Researcher: The target is a DUF2158 domain-containing protein: MIKDKEYLATLSQKPTRATDFKVGDKVTFTNDNGVVFTGLKVIGFSTAPFNGRFIHLDTDCYWMPKRPDQLTLEQ

The starting binder is a nanobody, numbered sequentially along its chain: QVQLQESGGGLVQAGGSLRLSCAASGSFLSISNAGWYRQAPGKQRELVAHSDAGGITKYADSVKGRFTISRDNAKNTVYLQMNSLKPEDTAVYYCNALIRLTEILYHLYWGQGTQVTVSS

Predicted complex (target, then binder):
Amino acid sequence: MIKDKEYLATLSQKPTRATDFKVGDKVTFTNDNGVVFTGLKVIGFSTAPFNGRFIHLDTDCYWMPKRPDQLTLEQ
Amino acid sequence: QVQLQESGGGLVQAGGSLRLSCAASGSFLSISNAGWYRQAPGKQRELVAHSDAGGITKYADSVKGRFTISRDNAKNTVYLQMNSLKPEDTAVYYCNALIRLTEILYHLYWGQGTQVTVSS
Repeated sequence: MIKDKEYLATLSQKPTRATDFKVGDKVTFTNDNGVVFTGLKVIGFSTAPFNGRFIHLDTDCYWMPKRPDQLTLEQ
Repeated sequence: QVQLQESGGGLVQAGGSLRLSCAASGSFLSISNAGWYRQAPGKQRELVAHSDAGGITKYADSVKGRFTISRDNAKNTVYLQMNSLKPEDTAVYYCNALIRLTEILYHLYWGQGTQVTVSS
């Protein structure tokens, strides 16, 4: 997915809700079906969080924010 | 132990063509999404071309119509055909790929990069 510069500019570079995650963190995402995606990176935070989803990752679906409980920090 | 290895870079005159390859080696089930990125000296790395698992492609405006991403799943290889090259295309080109390791585990891998230099 081409990361749309205009969309990416709408994301906050600081957390928009309480969390220890920050831009640049390497993370593992586990979806609600138990599928695990490793080697991902936090790229920003939604300015309008919905249902606890506000953390954006460098996946194809970069516009789909994730909840903190779906993420773990990688070393 | 999956590795991505880019190849096909080099020196080419403006107007010329190059074909980059990104070969995935190791033990894995499949290549899912894949992309090509480039980084010129003093600039941020930018997305050039992307292919999702379903074959949908997208391109940066600066390369649209000149570059084509494709893949050969039998060879576990992703390609970038670069035509009508310009000096501003000079950069180190990196591939990445979301690799399905098991039925429920994916990992995003990056290659080491290959230099493309376009002379006037």

Where do they meet?

Modeller: The binder's CDR3 runs alongside the target strand from Val35 to Thr38, pairing backbone to backbone. Binder Asn33 and His50 hydrogen-bond to target Asp60, while binder Leu47 and Lys58 rest against target Met1 and Ile2. All structures and outcomes here are computed, and none has been measured.

Researcher: Does Ile104Pro in CDR3 bind better or worse?

Modeller: Far worse, by prediction. Ile104 makes a backbone hydrogen bond with target Val36, and the variant has no reliable placement. Proline lacks an amide hydrogen and restricts the backbone, which probably disrupts the pairing.

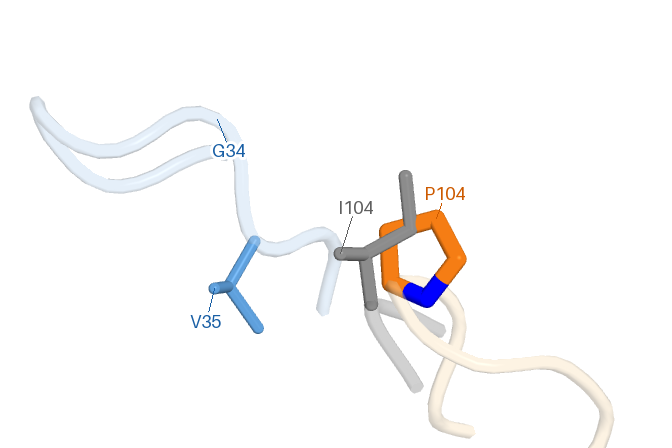
Ile104Pro near target Gly34 and Val35, with the old side chain gray, the new one orange and target residues blue. Throughout, dashed lines are the polar contacts of just the one model drawn; a bond that most other predictions lack is treated as absent in the text.

Researcher: How does Lys58Gly in CDR2 affect complex formation?

Modeller: It is predicted to change little. Lysine lies against target Met1 and Ile2, whereas glycine only grazes Ile2, so that packing seems dispensable.

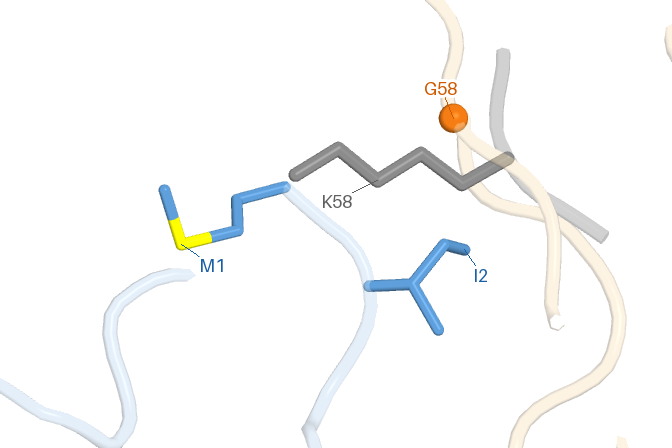
Lys58Gly with target Met1 and Ile2.

Researcher: Do His50Tyr, Lys58Phe and His107Asn together help or harm?

Modeller: They harm predicted binding severely. The original residues contact target Met1, Ile2, Asp60 and Thr38, but the variant's position is uncertain, and no single mutation can be blamed.

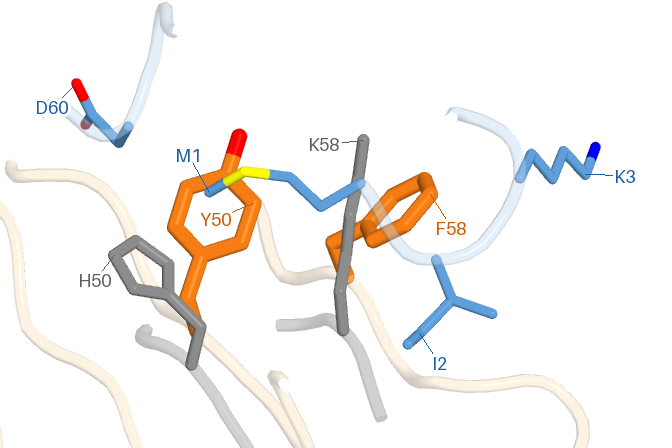
His50Tyr and Lys58Phe with target Met1, Ile2, Lys3 and Asp60.

Researcher: Which way does binding move with His107Gln in CDR3?

Modeller: Sharply downward in the prediction. His107 sits against target Thr38 and hydrogen-bonds to it; with glutamine, no dependable arrangement emerges. Glutamine can also hydrogen-bond, so the ring's shape may matter.

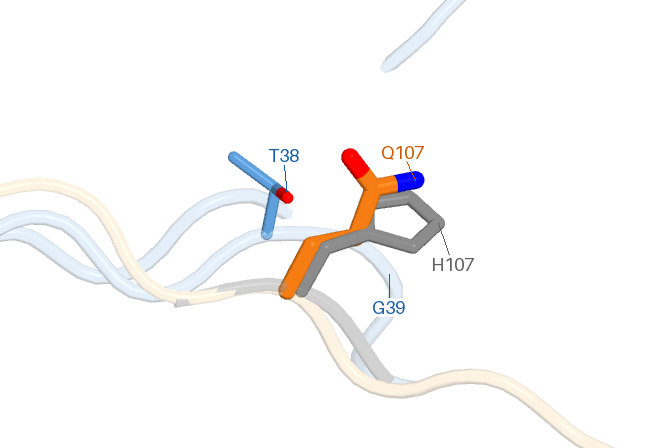
His107Gln with target Thr38 and Gly39.

Researcher: Is Tyr106Ile in CDR3 better or worse than the best design so far?

Modeller: It is predicted to be worse. Tyr106 covers target Val35 and Phe37 while its backbone bonds to Val36 and Thr38. The isoleucine variant cannot be placed with confidence, suggesting that hydrophobicity alone is insufficient.

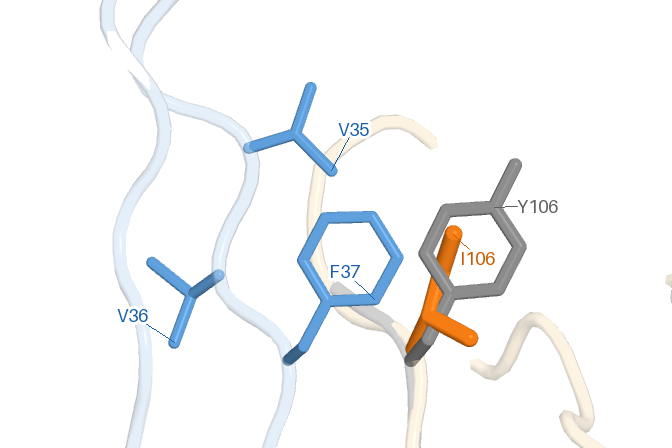
Tyr106Ile with target Val35, Val36 and Phe37.

Researcher: What do Asp52Phe, Tyr106Lys and His107Glu do to complex formation?

Modeller: It is predicted to be strongly disfavoured. Binder Asp52 has no steady contact, but the other mutations put charges where rings meet target Val35, Phe37 and Thr38. That may explain the unresolved pose, though their effects are inseparable.

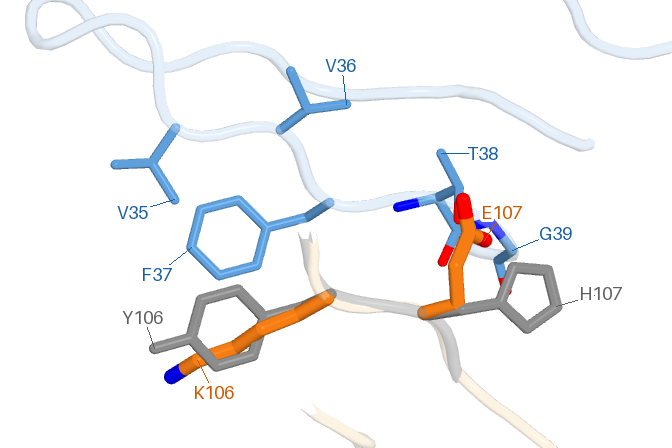
Tyr106Lys and His107Glu laid onto the earlier pose, with target Val35 through Gly39.

Researcher: Does His50Tyr alone, in CDR2, help or harm?

Modeller: Neither, really, as modelled. Tyrosine keeps the packing and hydrogen bond with target Asp60, while histidine's bond to the Met1 backbone disappears at no evident cost.

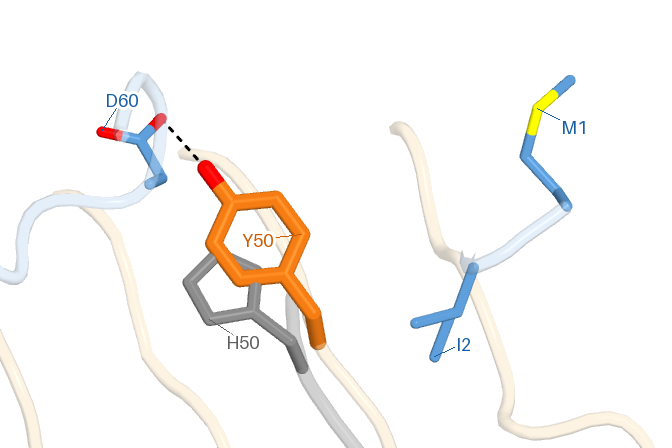
His50Tyr with target Met1, Ile2 and Asp60.

Researcher: Where does Tyr106His take binding?

Modeller: Downward, by prediction, and the pose becomes doubtful. A smaller, more polar ring probably covers target Val35 and Phe37 less well than tyrosine.

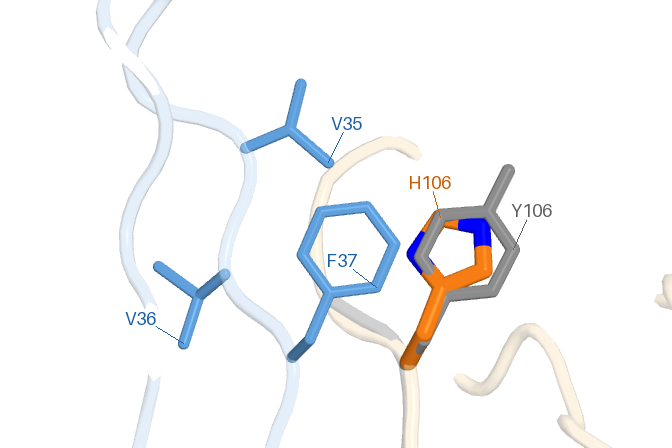
Tyr106His with target Val35, Val36 and Phe37.

Researcher: Would Leu105Glu in CDR3 bind better or worse?

Modeller: Much worse, the prediction says. Leucine leans on target Val36, and glutamate yields no trustworthy pose. A negative charge may be costly beside that nonpolar side chain.

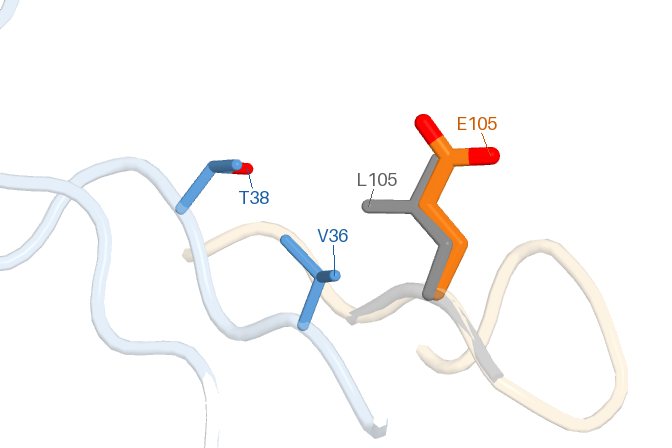
Leu105Glu laid onto the earlier pose, with target Val36 and Thr38.

Researcher: How does the complex fare with Tyr106Arg?

Modeller: Its formation is predicted to be heavily disfavoured, with no settled pose. A flexible, charged side chain seems a poor substitute for tyrosine against target Val35 and Phe37.

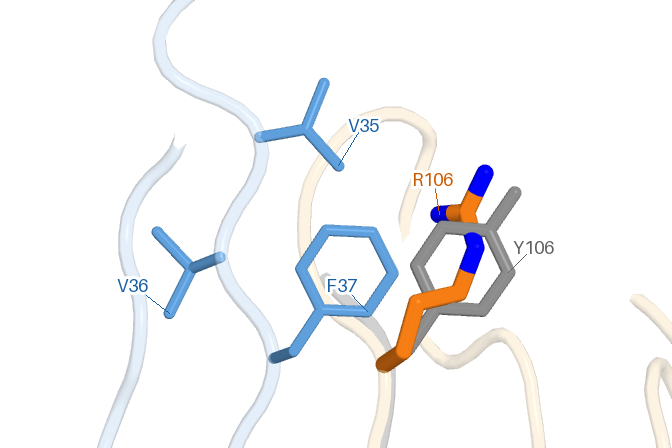
Tyr106Arg laid onto the earlier pose, with target Val35, Val36 and Phe37.

Researcher: Does His50Lys help or harm?

Modeller: It helps predicted binding and becomes the best design so far. The contacts don't explain why: histidine's hydrogen bonds to target Met1 and Asp60 give way to a light touch on Asp60. A positive charge near that aspartate could be favourable, but no salt bridge appears.

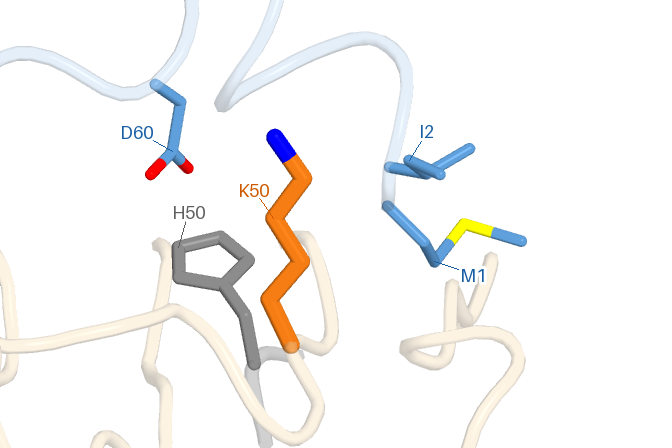
His50Lys with target Met1, Ile2 and Asp60.

Researcher: Which way does binding go when Leu105His is added?

Modeller: Upward, as computed, so it is kept alongside Lys50. Histidine retains leucine's contact with target Val36 and also reaches Thr38, packing and hydrogen-bonding there. Binder His107 gains contact with target Gly39. A ring with polar atoms seems to suit this partly nonpolar, partly polar surface.

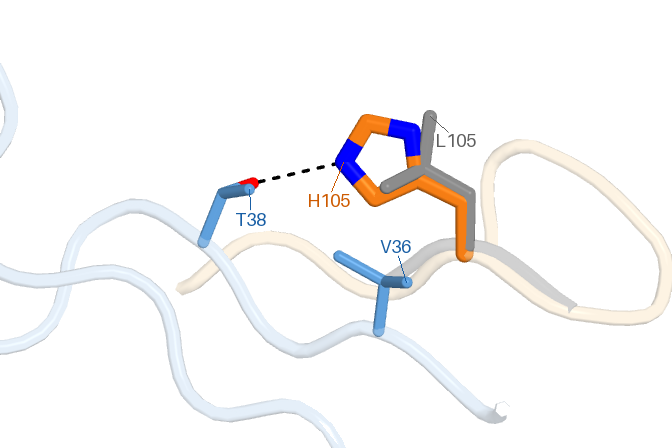
Leu105His with target Val36 and Thr38.

Researcher: Is Leu98Phe in CDR3 better or worse than that design?

Modeller: It is predicted to be about the same, and is not kept. Phenylalanine extends leucine's contact with target Phe37 to Leu40 and Thr59, but binder Asp61 loses a salt bridge with target Lys3. The effects may cancel.

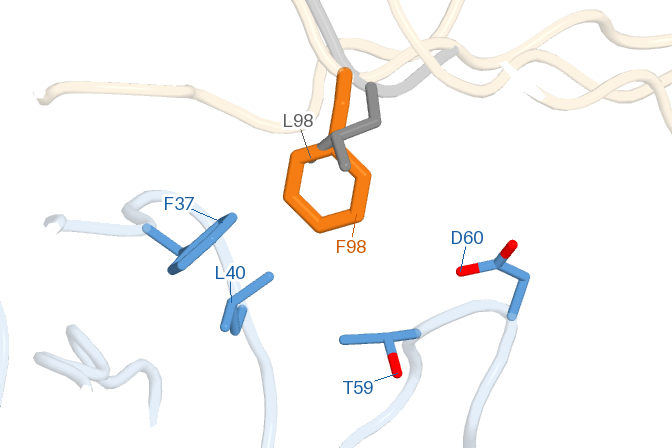
Leu98Phe with target Phe37, Leu40, Thr59 and Asp60.

Researcher: What happens to complex formation with Asn33Val, Lys58Thr and Leu98Arg?

Modeller: It is predicted to be much less favourable. In CDR1, Val33 still touches target Asp60 but loses asparagine's hydrogen bond. Binder position 58 trades a faint contact with Ile2 for one with Met1. Arg98 stays against target Phe37 and forms a salt bridge with Asp60, yet the binder shifts and its Asp61 bridge to Lys3 goes. A new salt bridge does not guarantee a gain, though no one mutation is isolated.

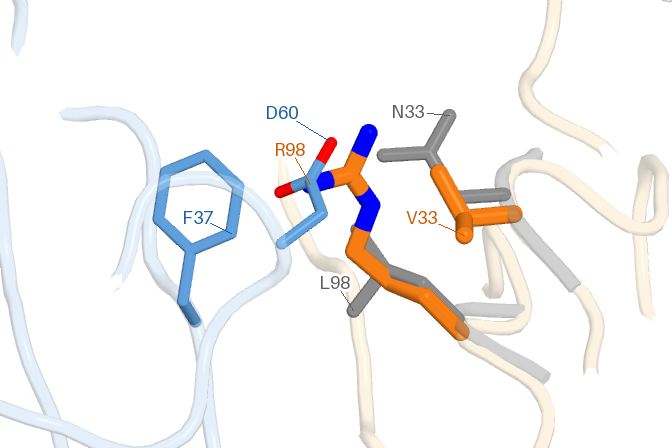
Leu98Arg and Asn33Val with target Phe37 and Asp60.

Researcher: Do Tyr59His, His105Asn and Tyr106Trp help or harm?

Modeller: They greatly harm predicted binding and leave the pose uncertain. Binder Tyr59 in CDR2 has no lasting contact, so the replacements facing target Val35 through Thr38 are likelier causes, but that is unproven.

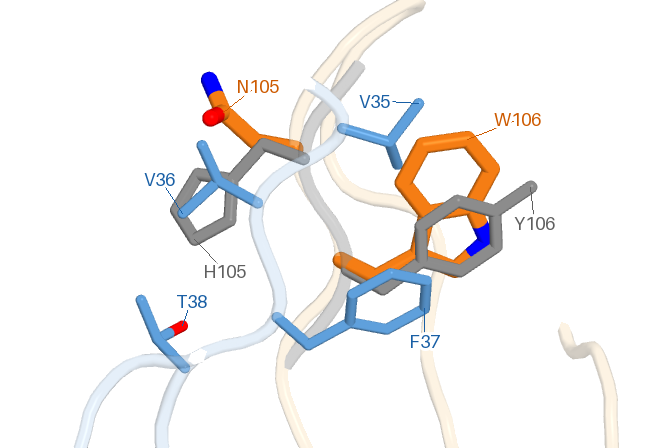
Tyr106Trp and His105Asn laid onto the earlier pose, with target Val35 through Thr38.

Researcher: Which direction does binding take with His105Arg?

Modeller: Downward, in the prediction. Arginine only brushes target Val36 and Thr38, and the hydrogen bond to Thr38 is gone. The compact histidine ring apparently fits more closely.

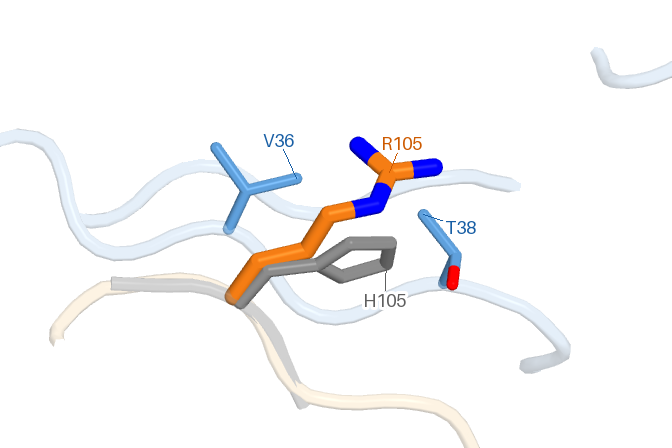
His105Arg with target Val36 and Thr38.

Researcher: Do Tyr59Gln, Leu98Phe and Leu108Met together bind better or worse?

Modeller: Better, by prediction, and all are kept. Gln59 makes a faint new contact with target Met1, and Phe98 again spans Phe37, Leu40 and Thr59. In CDR3, Met108 preserves leucine's backbone bond with target Thr38 and its packing against Leu40 and Asp58. The binder loses the Asp61 bridge to Lys3 and the His107 contact with Gly39. Leu98Phe alone is about neutral, so the other mutations probably contribute, but the contacts don't show how.

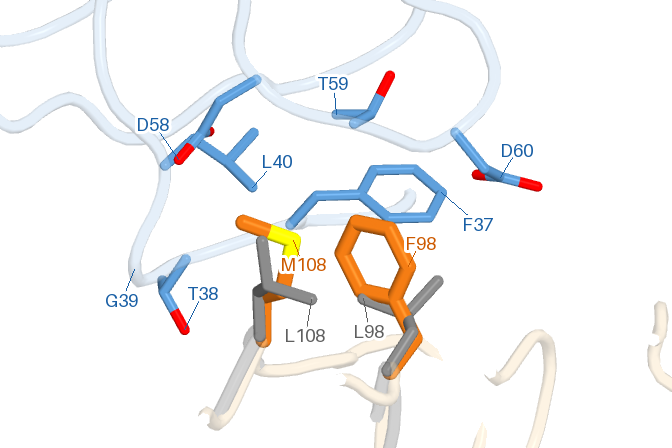
Leu108Met and Leu98Phe with target Phe37 through Leu40 and Asp58 through Asp60.

Researcher: Which design is best overall?

Modeller: The one carrying His50Lys, Tyr59Gln, Leu98Phe, Leu105His and Leu108Met. It is predicted to bind far better than the start, with a confidently modelled interface.

Its sequence is: QVQLQESGGGLVQAGGSLRLSCAASGSFLSISNAGWYRQAPGKQRELVAKSDAGGITKQADSVKGRFTISRDNAKNTVYLQMNSLKPEDTAVYYCNAFIRLTEIHYHMYWGQGTQVTVSS

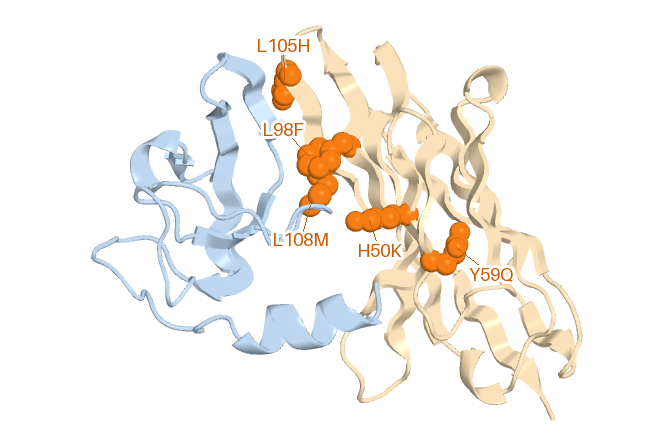
The final complex, with the target pale blue, the binder pale orange and side chains that differ from the start as orange spheres.

Researcher: What does this target want from a binder?

Modeller: The predictions favour a CDR3 whose backbone at 104, 106 and 108 pairs with target Val36 and Thr38. Along it, they favour tyrosine at 106 against Val35 and Phe37, and histidines at 105 and 107 hydrogen-bonding to Thr38. Hydrophobic side chains at binder 98 and 108 cover the patch around target Leu40.

Near target Asp60, the best design has Asn33 hydrogen-bonding to that residue and Lys50 bonding to its backbone. Framework Leu47 meets target Met1, and framework Glu46 forms a salt bridge with target Lys5, though neither is tested by mutation. Binder position 58 appears to need no side chain.

The predictions argue against proline at 104, glutamate or arginine at 105, glutamine at 107, and every replacement tried for Tyr106.